# A minibinder for the helical face of a hemerythrin-like protein

A tryptophan, one helical turn from a phenylalanine, marked this site on the hemerythrin-like domain-containing protein from Gammaproteobacteria bacterium RBG_16_51_14. Leucines and methionines extended the aromatic patch, and charged side chains bordered it.

Target sequence: MTISPINWSEEFSVGIKSIDNQHKKLVAIIKTLHDAIADGEASEILGKIFDELLDYSRHHFSYEEELFKWYGYPDAEHHKKEHVELANHLARLRRKMEEGDNFMGEVLLLKFLQDWLLNHIMKSDKQYAPFLIEKGAK

Starting binder, 76 residues: QLSDRYASSDDLYEYSDLMLDISDEVQELKRSGELGDPEAVKALKEKFRERVSELGLERYLEEFEEYFPEMVRKLQ

In silico complex, binder last:
């Protein structure tokens, strides 16, 4: 496998410990998926790891959206649209994985997840952080 | 900077959709028995190489060049 695994870096911190801990968990699940693909694990095992990622992503997005509601983040609706768009795309990728001998589905999924997560953290999540910190989020 | 390292959100989704289309077409070549035909494979590769450029996704050309032959090889 030529794709380097994502590793947590302090530059990914948004300065809100609860969010950083959830981002670390997302990174850890993606690393588990990377290692399973690199080890040639069966598609059933990869599907279970992907389902764990989907479940945790939903939990994480709900947590962020509740913070937006509680603190009144002005750009909350735009951020929620980003979450919906990802959820829809992940469902499509999951269906491609279920079609069996789709080697590219596994590699595409991993590459997309790593790039998306880093992009989302470094752009969208860092955008809300100063507002939430000023309001007292920890 | 970090913004230079990370693709735009739109590019990420567009490239992912393109690669799903490519996967579908390579599997069609396999089903039709054309995956062993060098001209069919070459035509498909060039079609999608051009699509990458047309969509402004040149940052992904190196990755496309790496993965397309691997996908063909693995499916043979």

All structures and effects described here came from computation, not from experiment.

That tryptophan, the target's Trp116, made a hydrogen bond with Tyr13 on the binder's first helix, which ran on past target residues His89, Arg92 and Lys96. The binder's N-terminal loop lay against the target's Met122, and its third helix covered the target's Met104. Each step applied one or more swaps to the template, meaning the best design up to that point.

## The charged borders

The first step combined D17N in helix 1 with Y60F in helix 3, and the predicted effect was neutral, so neither was kept. Asp17 had formed a salt bridge with the target's Arg92, and the amide of Asn17 held the same partner through a hydrogen bond. Neither ring at position 60 made steady contact.

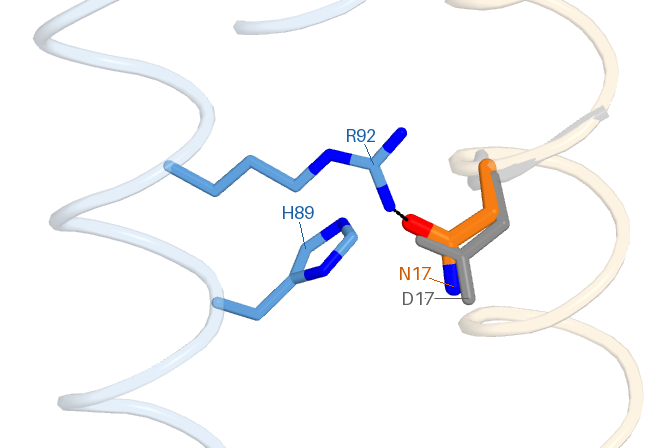
D17N is shown beside target His89 and Arg92, with the old side chain gray, the new one orange and the target's residues blue. Each close-up shows one of several predicted models, with close polar atoms joined by dashes; only those that persist from model to model count as bonds in the text.

Q27E, Y60F and E63K together had a negative predicted effect. The binder's Glu63 had paired with the target's Lys111; Lys63 found target Asp115 instead, but remained beside Lys111. Glu27 likewise ended up near a like charge, target Asp101. Either repulsion could have contributed.

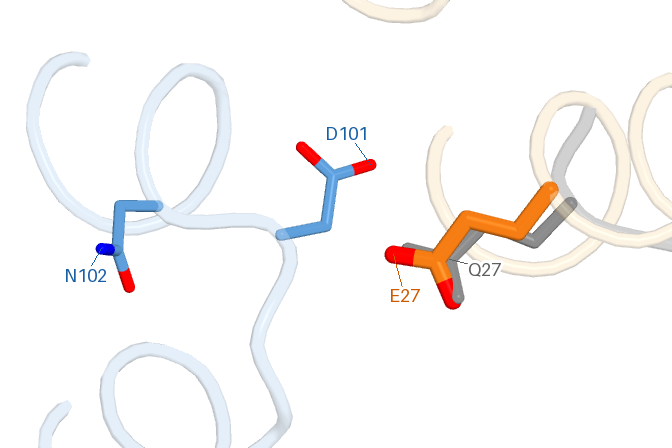
Q27E is shown with target Asp101 and Asn102.

## Helix 1 and the loop around the aromatic patch

For S16K, the predicted effect was negative. The small Ser16 had fitted against the target's His89 and Phe112, hydrogen bonding to the histidine. Lysine gave up His89 for a salt bridge to target Asp115, and the binder shifted, losing its loop's bonds to target Glu11 and Asn119. The longer chain probably did not fit the original arrangement.

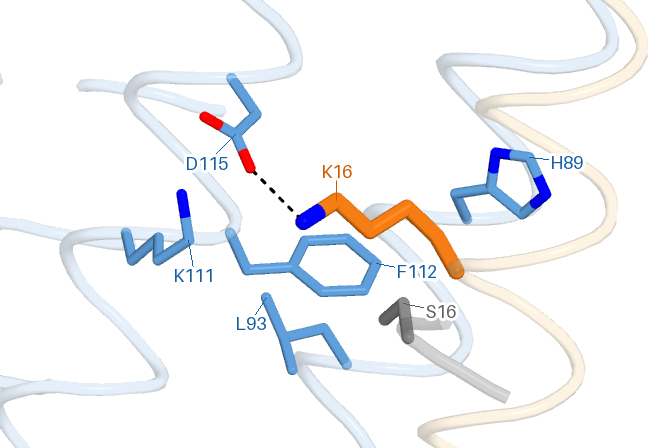
S16K is shown among target His89, Phe112 and Asp115.

The next step joined S16L, D17Q and M71F, and the prediction was negative. Leu16 reached more hydrophobic surface but could not hydrogen bond to target His89, while Gln17 only grazed target Arg92. Phe71 spread over target residues 102 to 104, and the binder's Tyr13 lost its hold on Leu86. The added packing apparently did not repay the losses, though no one swap could be blamed.

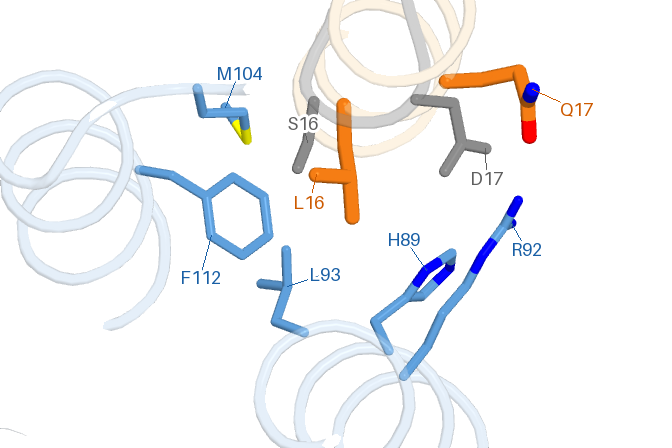
S16L and D17Q are shown with target His89, Arg92, Leu93 and Phe112.

L12I alone had a positive predicted effect and entered the template. Leu12 had rested against the target's Asp115 and Asn119; isoleucine kept both and also reached Phe112. Branching closer to the backbone seemed to put hydrophobic surface where that ring could use it.

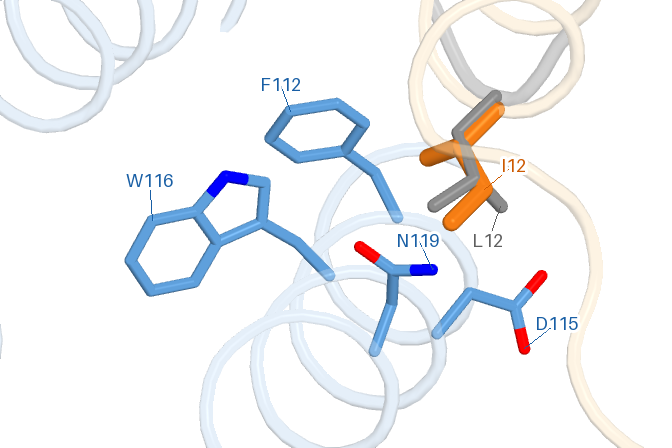
L12I is shown with target Phe112, Asp115, Trp116 and Asn119.

In the loop, S3D with A7P left the prediction essentially unchanged, and the pair was not retained. Asp3 leaned on the target's Lys123, which serine had only brushed, but formed no salt bridge. Pro7 preserved the backbone hydrogen bond to target Asn119 and added contact with Asp115.

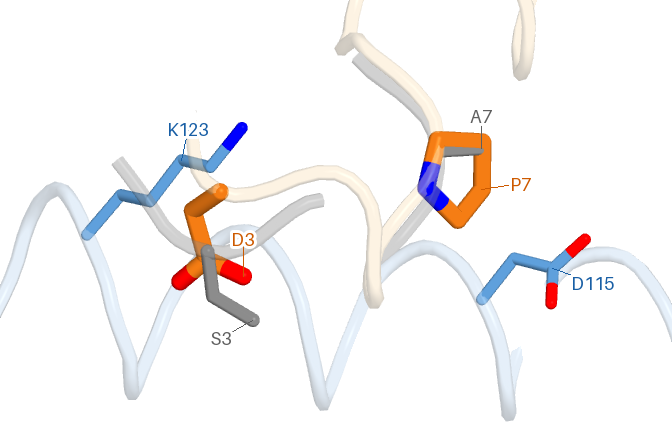
A7P and S3D are shown with target Asp115 and Lys123.

S16R had a strongly negative predicted effect. The binder could no longer be placed reliably, so there were no new contacts to interpret. As with lysine, a long, charged side chain was probably too much for the space serine occupied against target His89 and Phe112.

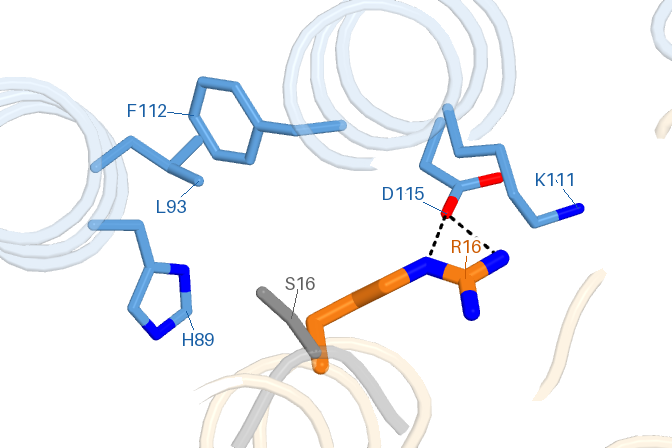
S16R is shown with target His89, Leu93, Phe112 and Asp115.

The combination of S9L, D24S and K74H was predicted to be neutral, and the template stayed as it was. Where Ser9 had hardly reached the target, Leu9 lay against its Glu82, Trp116 and Asn119. Ser24 lost the salt bridge to target Lys96 but also escaped the like charge of Glu99, and His74 met target Phe103 as lysine had. Gains and losses may have cancelled.

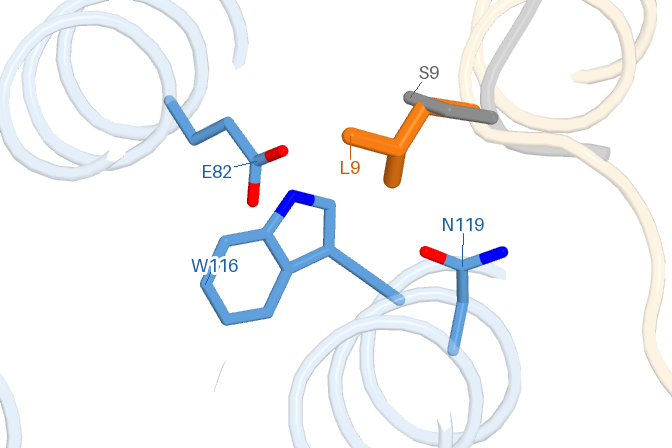
S9L is shown with target Glu82, Trp116 and Asn119.

## Along the length of helix 1

D17N, S23L and Q27E came next; their predicted effect was positive, and all three joined Ile12 in the template. Asn17 traded a salt bridge for hydrogen bonds to the target's His89 and Arg92. Leu23 lay against target Lys96 and Met104, where serine had offered little, and Glu27 now formed a salt bridge with Lys96 despite nearby Glu99. The distant loop also gained backbone hydrogen bonds to target Lys123. Only S23L had not appeared before, but the changed background prevented giving it sole credit.

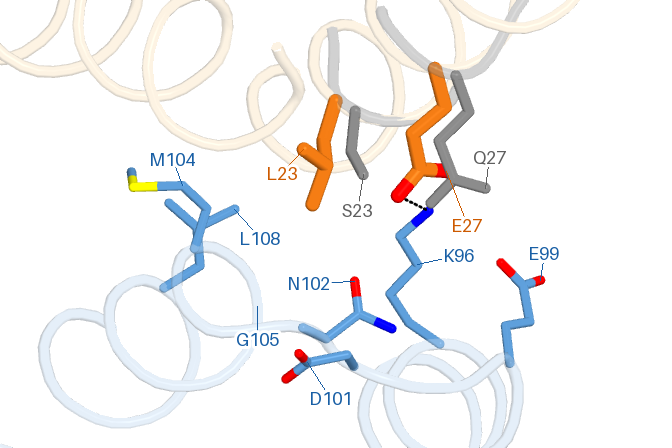
S23L and Q27E are shown with target Lys96, Glu99 and Met104.

With I12R, the predicted effect was strongly negative. Arginine hydrogen bonded to the target's Asn119 and touched Trp116, but abandoned Phe112, and the loop lost contacts with target Met122 and Lys123. Even next to the target's acidic Asp115, this position seemed to need a compact hydrophobic group.

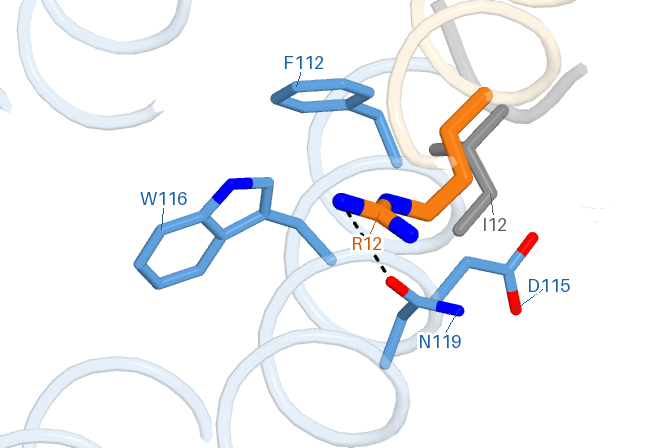
I12R is shown with target Phe112, Asp115, Trp116 and Asn119.

Pairing I12L with E27L produced a large negative effect in the prediction. Returning to Leu12 forfeited target Phe112, while Leu27 lost the salt bridge to target Lys96 and found no stable partner. The earlier single swap at position 12 suggested that the reversal explained some of the drop, but the share due to E27L remained unknown.

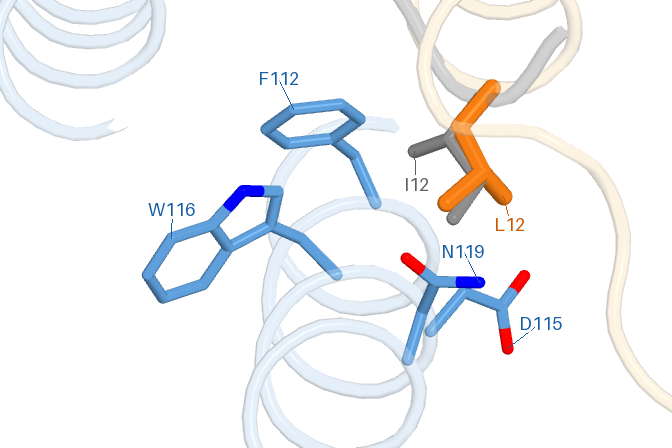
I12L is shown beside target Phe112, Asp115 and Asn119.

M19V, on its own, was strongly negative in its predicted effect. Both side chains touched the target's Leu108, so the local contacts did not explain the size of the change. The loop's backbone bonds to target Lys123 disappeared, however, and the shorter, branched valine may have altered how the helix was seated.

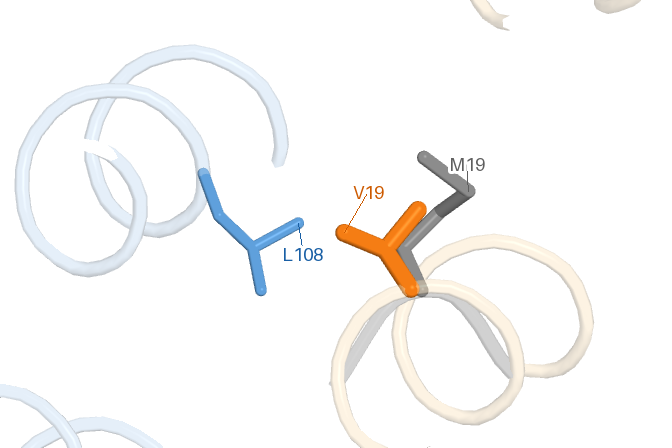
M19V is shown with target Leu108.

A negative predicted effect followed from A7L with E27D. Asp27 kept the salt bridge to the target's Lys96, and Leu7 kept the backbone bond to Asn119. Binder residues 3, 6 and 7 lost their bonds to target Lys123, though, and Leu2 left target Met122. This suggested a disturbed loop, without separating the two swaps.

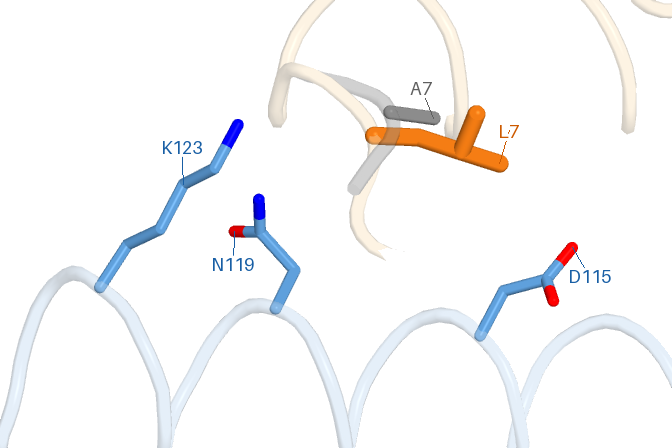
A7L is shown with target Asp115, Asn119 and Lys123.

For L23E, the prediction came out negative. Glutamate hydrogen bonded to the backbone of target Met104 and touched Leu108, but gave up leucine's packing against Lys96 and Met104. The binder's Glu27 also lost its salt bridge. A nonpolar side chain appeared better suited to lying between a methionine and the aliphatic stem of a lysine.

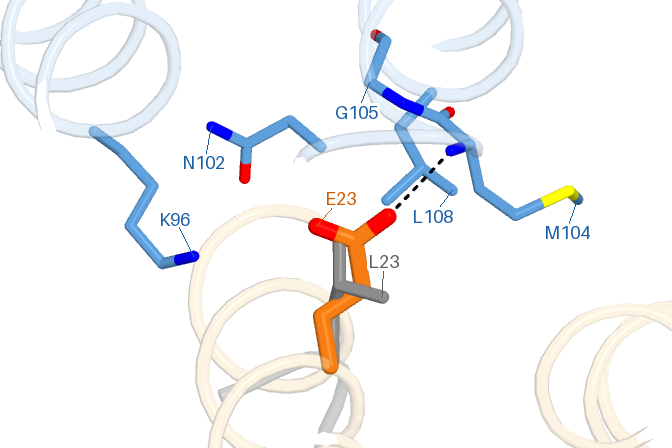
L23E is shown with target Lys96, Met104 and Leu108.

## The flanks: helix 3 and the N-terminal loop

Y67L made no appreciable difference to the prediction and was not adopted. Tyr67 had covered the target's Met1, Met104, Val107 and Leu108, whereas leucine only skimmed the last three. The contacts did not reveal why so much packing could be spared.

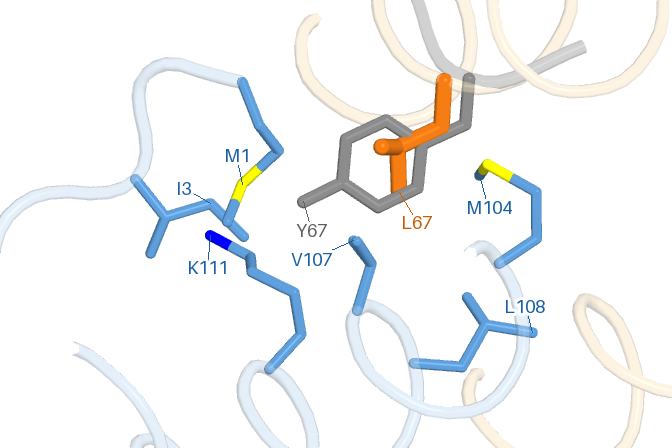
Y67L is shown with target Met1, Met104, Val107 and Leu108.

The predicted effect of A7T was negative. Thr7 retained the backbone bond to target Asn119, but both it and the binder's Ser3 lost theirs to Lys123. Size alone was an unlikely explanation, since proline had been tolerated in an earlier template. Branched side chains may instead have favored a different loop shape.

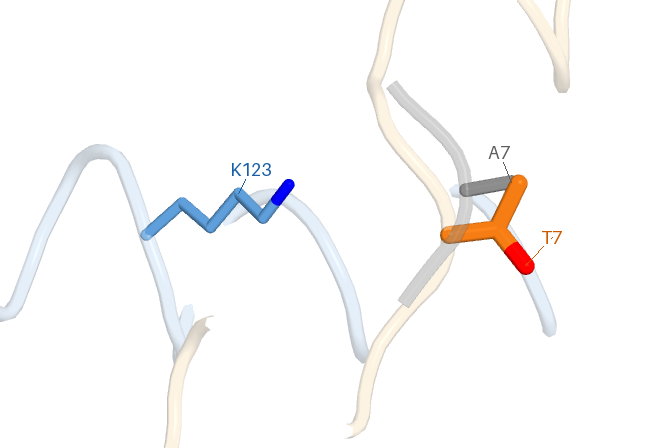
A7T is shown with target Lys123.

L2I with K74H gave a positive predicted effect, and both were carried forward. Ile2 sat on the target's Met122 as leucine had, and His74 kept lysine's partners, target Phe103 and Met104. A closer fit was possible, but the unchanged contacts did not explain the gain, and neither swap was tried alone.

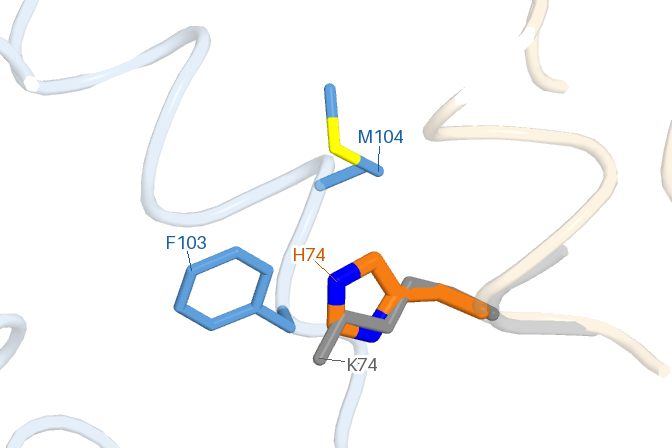
K74H is shown with target Phe103 and Met104.

## The whole interface

The best design carried L2I, L12I, D17N, S23L, Q27E and K74H, and their combined predicted effect relative to the start was strongly positive.

Final binder: QISDRYASSDDIYEYSNLMLDILDEVEELKRSGELGDPEAVKALKEKFRERVSELGLERYLEEFEEYFPEMVRHLQ

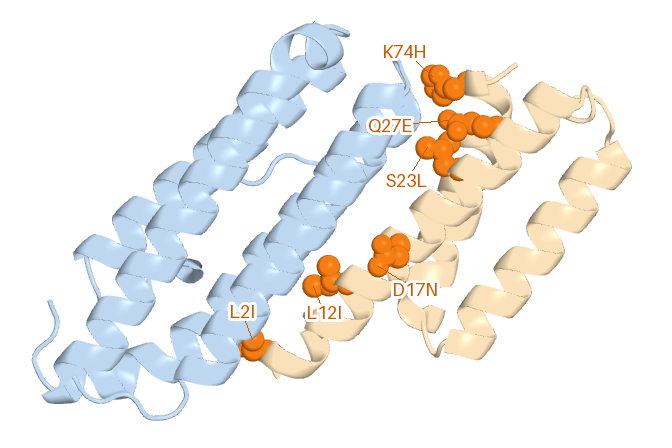
The final complex is shown with the target pale blue, the binder pale orange and the side chains that differ from the start as orange spheres.

The predictions favored a binder whose first helix fitted closely over the target's aromatic patch. That meant isoleucine at position 12 against Phe112, a small serine at 16 against His89, and methionine rather than valine at 19 against Leu108. The binder's Tyr13 remained on Trp116, although it was never varied. Further along, a hydrophobic residue suited position 23, accompanied in the best design by an amide at 17 for target His89 and Arg92 and an acid at 27 for Lys96.

On the flanks, the favored designs kept alanine at binder position 7, the loop backbone within reach of target Asn119 and Lys123, a hydrophobic residue at 2 on Met122, and an acid at 63 opposite Lys111. Position 67 tolerated losing its ring. The changes to avoid, by these predictions, were long or bulky side chains at 16, arginine at 12, glutamate at 23 and threonine at 7, and probably also leucine at 7 or a positive charge facing the target's Lys111.